Scientist: The target is a bacterial DUF433 domain-containing protein: MKPEQEEPLVVRDSDILGGIPVFAGTRVPVKTLTDYLEKGHPLDDFLDDFPTVRRAQAQRVLALLGQKLVEQIAA

The starting nanobody is: QLQLVESGGGLVQAGGSLRLSCTASGSSNLMGWFRQGPGKEREFVAYITRSAGIPYYADSVKGRFTISRDNAKNTLYLQMNSLKSEDTAVYYCAALADDGRTADVWGKGTRVTVSS

Structure prediction before any mutation:
Amino acid sequence: MKPEQEEPLVVRDSDILGGIPVFAGTRVPVKTLTDYLEKGHPLDDFLDDFPTVRRAQAQRVLALLGQKLVEQIAA
Amino acid sequence: QLQLVESGGGLVQAGGSLRLSCTASGSSNLMGWFRQGPGKEREFVAYITRSAGIPYYADSVKGRFTISRDNAKNTLYLQMNSLKSEDTAVYYCAALADDGRTADVWGKGTRVTVSS
Repeated sequence: MKPEQEEPLVVRDSDILGGIPVFAGTRVPVKTLTDYLEKGHPLDDFLDDFPTVRRAQAQRVLALLGQKLVEQIAA
Repeated sequence: QLQLVESGGGLVQAGGSLRLSCTASGSSNLMGWFRQGPGKEREFVAYITRSAGIPYYADSVKGRFTISRDNAKNTLYLQMNSLKSEDTAVYYCAALADDGRTADVWGKGTRVTVSS
């Protein structure tokens, strides 16, 4: 059986913006994080404005995005 | 409990400008404006984030409306320029959930009428 570390990183809920991916335990779209960074705002600006998102969640999402890009190029 | 009170609505000629204010009894992270025109559902207008002050607008108002906030005064503003008759509505201040679209608290609204 899986230990207590089975919490999802990102979820979809049809009652939240029609089911777009949000950080688990929040109503914050993952896209909001990438929008902040694309506009030149540091991660801390995002976390200050969306305090329901924990730093670890945001960092894990960013790591996963980078890993996925690298995996696709290596294929 | 958080209370929101809008002001600044009125009658204005098309092409004119109007500035709405919303005084909050406490702080909130995301705050925004919605509006409800005659015979229409309430629609999103704009929201602004607390610390970075990053505005987000509905397409119908981009370039004409400017949202801002003064966190020291717990006051939210909406500067409305180049007003059109289709901007006629009751404008509502809202404290928003983290999705920027779901209101946790509504103000009672302020009426804006744009005459042609």

Colleague: Every structure and binding effect here is a computational prediction, with no measurement behind it.

Scientist: Numbering each chain sequentially, is Tyr56His/Arg101Tyr in the binder tolerated without loss of affinity?

Colleague: Yes, predicted affinity is about unchanged. Histidine only grazes target Tyr36, as the tyrosine does, and Tyr101 takes arginine's place against target Leu17. The parent sequence stays as it is.

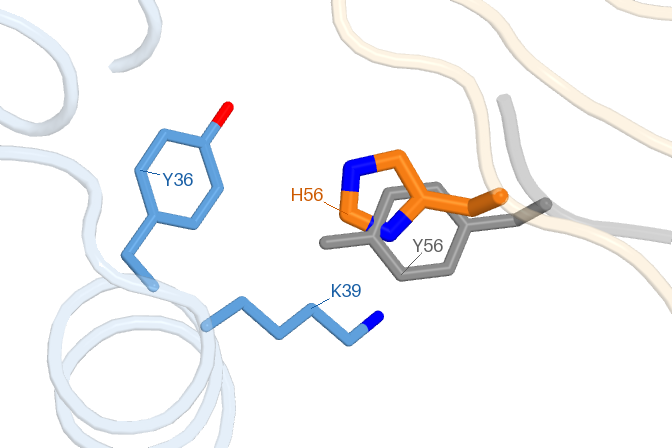
Tyr56His near target Tyr36 and Lys39, with the old side chain gray, the new one orange and target residues blue. Here and below, any dashes link polar atoms that lie close in one sampled model; the discussion ignores those that don't recur across predictions.

Scientist: Does Asp99Gln impair binding?

Colleague: Yes, predicted binding is severely impaired. Binder Asp99 rests against target Leu17 and Arg27 and forms a salt bridge with the arginine. Neutral glutamine cannot pair charges, which may be why no reliable binding arrangement emerges.

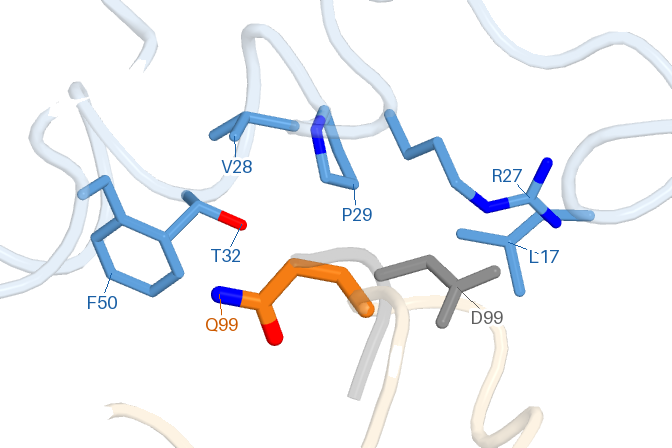
Asp99Gln laid onto the parent's pose, near target Leu17 and Arg27.

Scientist: In what direction, if any, would Asp98Glu move binding?

Colleague: Sharply upward, in the prediction. Glutamate keeps the contacts with target Val28 and Phe50 and the hydrogen bond to target Thr52, and now also lies against that threonine, probably thanks to its extra methylene. Binder Tyr56 gains a hydrogen bond to target Asp35. This mutant becomes the parent sequence.

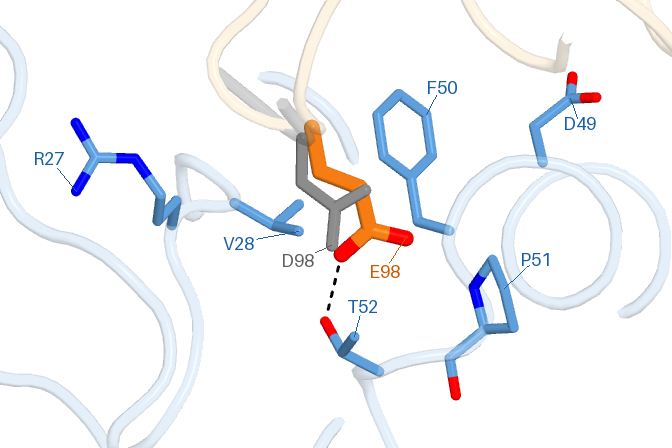
Asp98Glu among target Val28, Phe50 and Thr52.

Scientist: Is Asp99Ile tolerated?

Colleague: No, much of the predicted affinity is lost, and the binder's placement becomes uncertain. Isoleucine might suit target Leu17, but a hydrophobic side chain apparently cannot make up for the salt bridge to target Arg27.

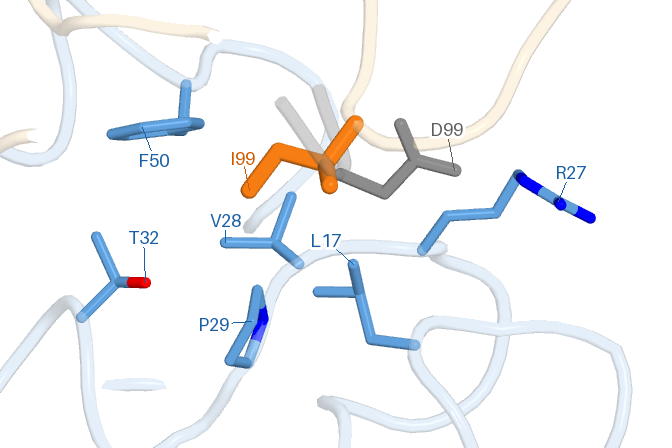
Asp99Ile beside target Leu17, Arg27 and Val28.

Scientist: Does Thr49Phe/Arg50Lys weaken binding?

Colleague: Yes, modelled binding is far weaker, with no dependable pose. Binder Thr49 nestles against target Tyr36, Asp49 and Phe50, hydrogen bonding to the first two, whereas binder Arg50 only brushes Asp49. Phenylalanine's bulk and missing hydroxyl are the likelier cause, though neither mutation is tested alone.

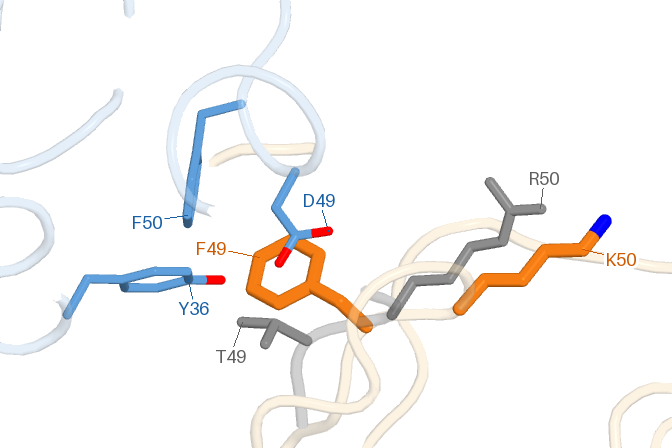
Thr49Phe/Arg50Lys with target Tyr36, Asp49 and Phe50.

Scientist: Which way, if at all, would Ser51Arg/Ile54Val move binding?

Colleague: Upward, by prediction. Binder position 51 keeps its backbone hydrogen bond to target Asp49, and arginine adds salt bridges to target Asp45 and Asp48. Valine touches target Tyr36, Lys39 and His41, as isoleucine does, and binder Arg50 gains a backbone hydrogen bond to Asp49. Positive charge facing an acidic helix plausibly explains the gain, although the mutations come together. Both enter the parent sequence.

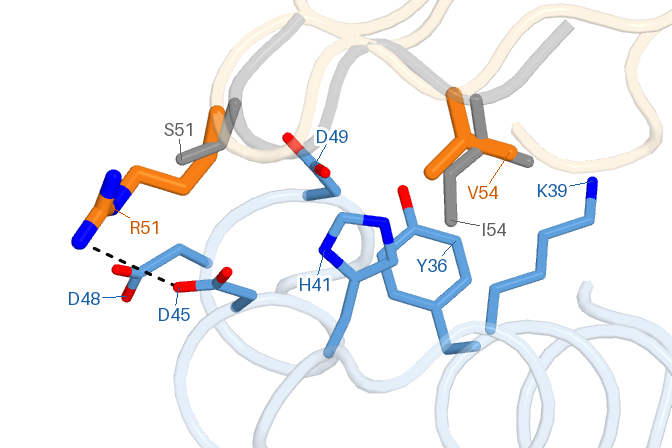
Ser51Arg/Ile54Val near target Tyr36, His41, Asp45 and Asp48.

Scientist: Is the reversal Glu98Asp tolerated without loss of affinity?

Colleague: No, predicted affinity drops. Aspartate still hydrogen bonds to target Thr52 but no longer packs against it, and binder Asn29 loses a hydrogen bond to the backbone of target Asp49. With charge unchanged, reach seems to be what matters.

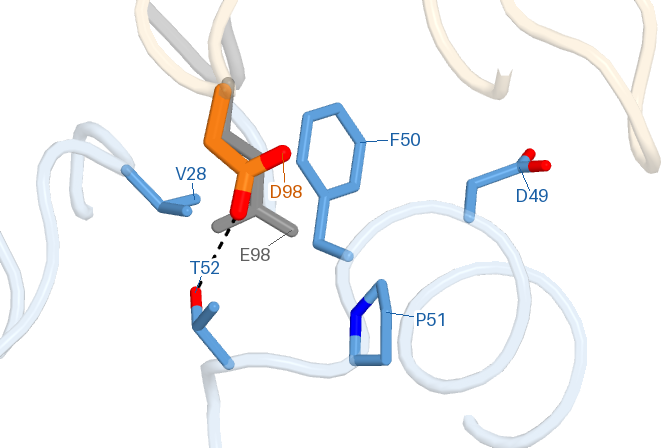
Glu98Asp beside target Val28, Phe50 and Thr52.

Scientist: Does Thr49His/Arg50Lys impair binding?

Colleague: Yes, computed binding suffers greatly, and no pose is trustworthy. Histidine can hydrogen bond, but its ring may not fit where threonine meets target Tyr36 and Asp49. The lysine could again share the blame.

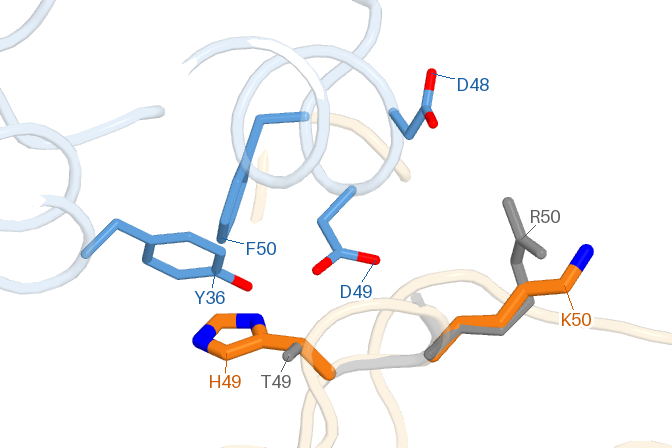
Thr49His/Arg50Lys laid onto the parent's pose, near target Tyr36, Asp49 and Phe50.

Scientist: In what direction, if any, would Glu98Pro move binding?

Colleague: Steeply downward, as modelled. Proline retains contact with target Val28 but gives up Phe50 and Thr52, hydrogen bond included. Binder Asn29 also loses its bond to target Asp49. A new salt bridge from binder Arg50 to target Asp48 evidently cannot compensate.

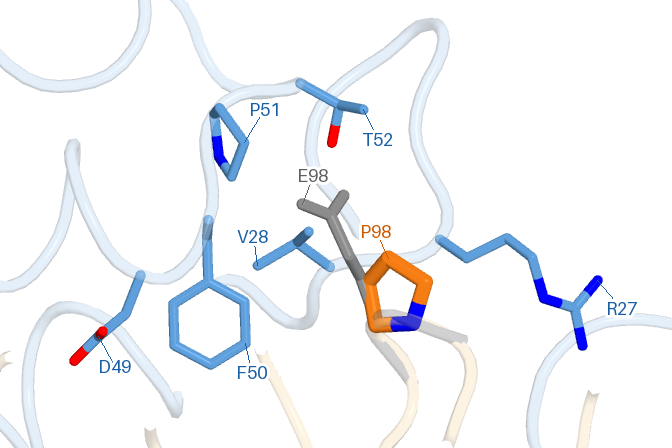
Glu98Pro among target Val28, Phe50 and Thr52.

Scientist: Can the binder take Val54Ser without losing affinity?

Colleague: No, the predicted loss is large. Serine hydrogen bonds to target Asp35 in place of valine's packing against target Tyr36, Lys39 and His41. The binder shifts, bringing its Phe44 and Tyr47 against target Leu17 and breaking both hydrogen bonds from its Thr49. Nonpolar bulk at 54 probably helps seat it.

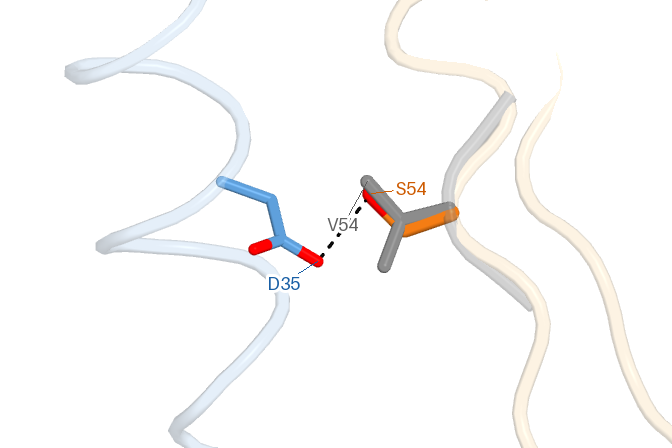
Val54Ser near target Asp35, with the old binder laid onto the mutant's pose.

Scientist: Does Arg101Phe impair binding?

Colleague: Yes, predicted binding falls a long way. Both side chains lie against target Leu17, so the local contacts don't explain it. Elsewhere, binder Arg51 loses its salt bridge to target Asp45 and binder Asn29 its bond to target Asp49, which may contribute.

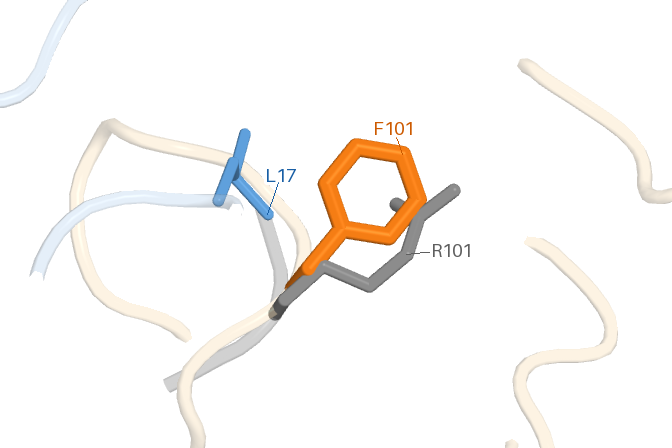
Arg101Phe beside target Leu17.

Scientist: On the current parent sequence, which way, if any, would Asp99Gln move binding?

Colleague: Far downward again, in the prediction. Glutamine leaves target Leu17 and Arg27 for Pro51, the binder repositions, and its Thr49 loses both hydrogen bonds. That suggests the salt bridge helps orient the whole interface.

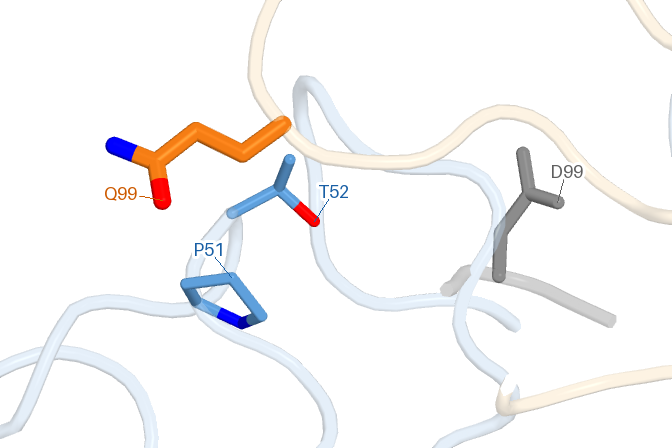
Asp99Gln near target Pro51 and Thr52, with the old binder laid onto the mutant's pose.

Scientist: Is Leu30Val tolerated without loss of affinity?

Colleague: Yes, expected affinity is about the same. Leucine leans on target Phe50, while the shorter valine scarcely reaches it, so close packing here seems dispensable. The parent sequence keeps leucine.

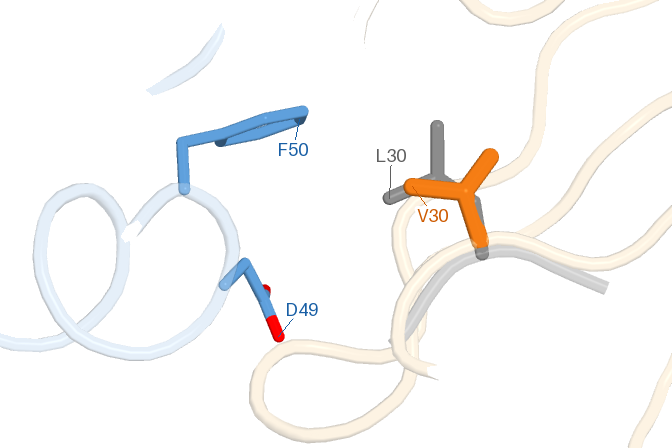
Leu30Val beside target Asp49 and Phe50.

Scientist: Does Ala97Gly/Asp99Thr weaken binding?

Colleague: Yes, drastically, by prediction. Glycine loses alanine's faint contact with target Arg27, and threonine gives up that salt bridge, merely skimming target Thr52. The pose moves, and binder Thr49 and Arg50 lose their hydrogen bonds to target Asp49. The missing charge fits the other position 99 results, though glycine's flexibility may contribute.

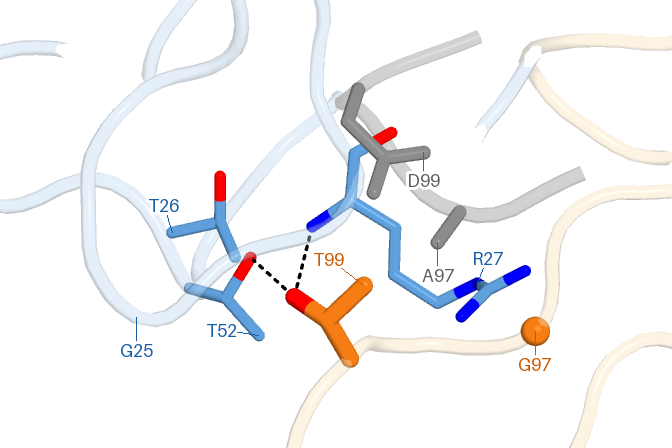
Ala97Gly/Asp99Thr near target Arg27 and Thr52, with the old binder laid onto the mutant's pose.

Scientist: In what direction, if any, would Asn29Arg/Val54Met move binding?

Colleague: Upward, as computed. At 29, arginine hydrogen bonds to the target backbone at Asp48 instead of Asp49, and lies along target Asp49 and Pro51. Methionine keeps target Tyr36 and Lys39, exchanging His41 for Asp35. Binder Arg51 loses its salt bridge to Asp48, but the longer side chains may more than repay that. Neither can be credited alone, and both join the parent sequence.

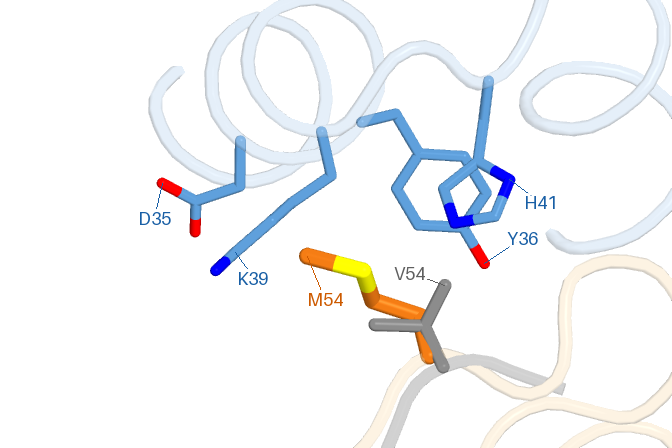
Val54Met among target Asp35, Tyr36, Lys39 and His41.

Scientist: Is Thr49Ser/Tyr56Lys tolerated?

Colleague: No, predicted affinity declines. Serine preserves both hydrogen bonds but, lacking threonine's methyl, loses the packing against target Tyr36 and Phe50. Lysine replaces tyrosine's hydrogen bond and packing at target Asp35 with a salt bridge, yet approaches the likewise positive target Lys31. Either mutation could be responsible.

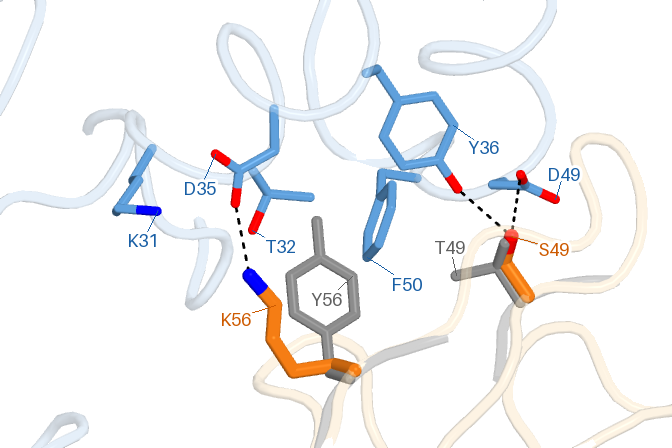
Thr49Ser/Tyr56Lys near target Lys31, Asp35, Tyr36 and Phe50.

Scientist: Which design comes out best overall?

Colleague: The one carrying Asn29Arg/Ser51Arg/Ile54Met/Asp98Glu. It is predicted to bind far better than the start, with a confidently modelled interface: QLQLVESGGGLVQAGGSLRLSCTASGSSRLMGWFRQGPGKEREFVAYITRRAGMPYYADSVKGRFTISRDNAKNTLYLQMNSLKSEDTAVYYCAALAEDGRTADVWGKGTRVTVSS

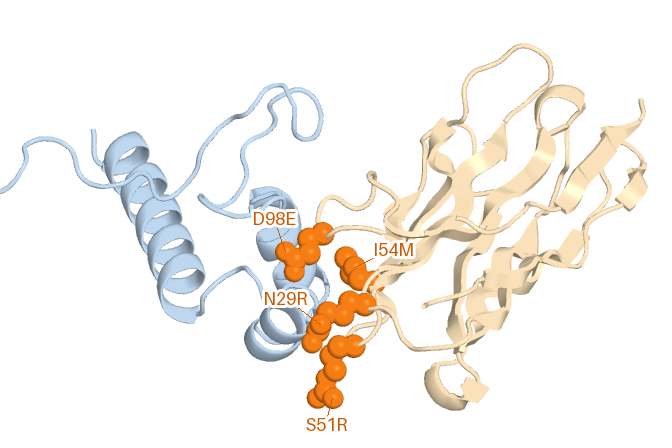
The final complex, with the target pale blue, the binder pale orange and side chains that differ from the start as orange spheres.

Scientist: So what does this target want from a binder?

Colleague: The predictions favor two neighboring acids on the binder: Asp99 to pair with target Arg27, and Glu98, long enough to pack against target Val28, Phe50 and Thr52. They favor small, hydroxyl-bearing Thr49 against target Tyr36 and Asp49, and a nonpolar side chain at binder position 54. Arginines at 29 and 51 appear to suit the target's acidic stretch from Asp45 to Asp49, though each arrives with a second mutation. Binder Tyr56 supplies a hydrogen bond to target Asp35, while position 30 accepts leucine or valine.

They argue against neutral residues at 99, aspartate or proline at 98, serine at 54 and, on paired mutations only, rings at 49. Position 101 needs caution: phenylalanine fares badly, although tyrosine is tolerated alongside Tyr56His in the starting sequence.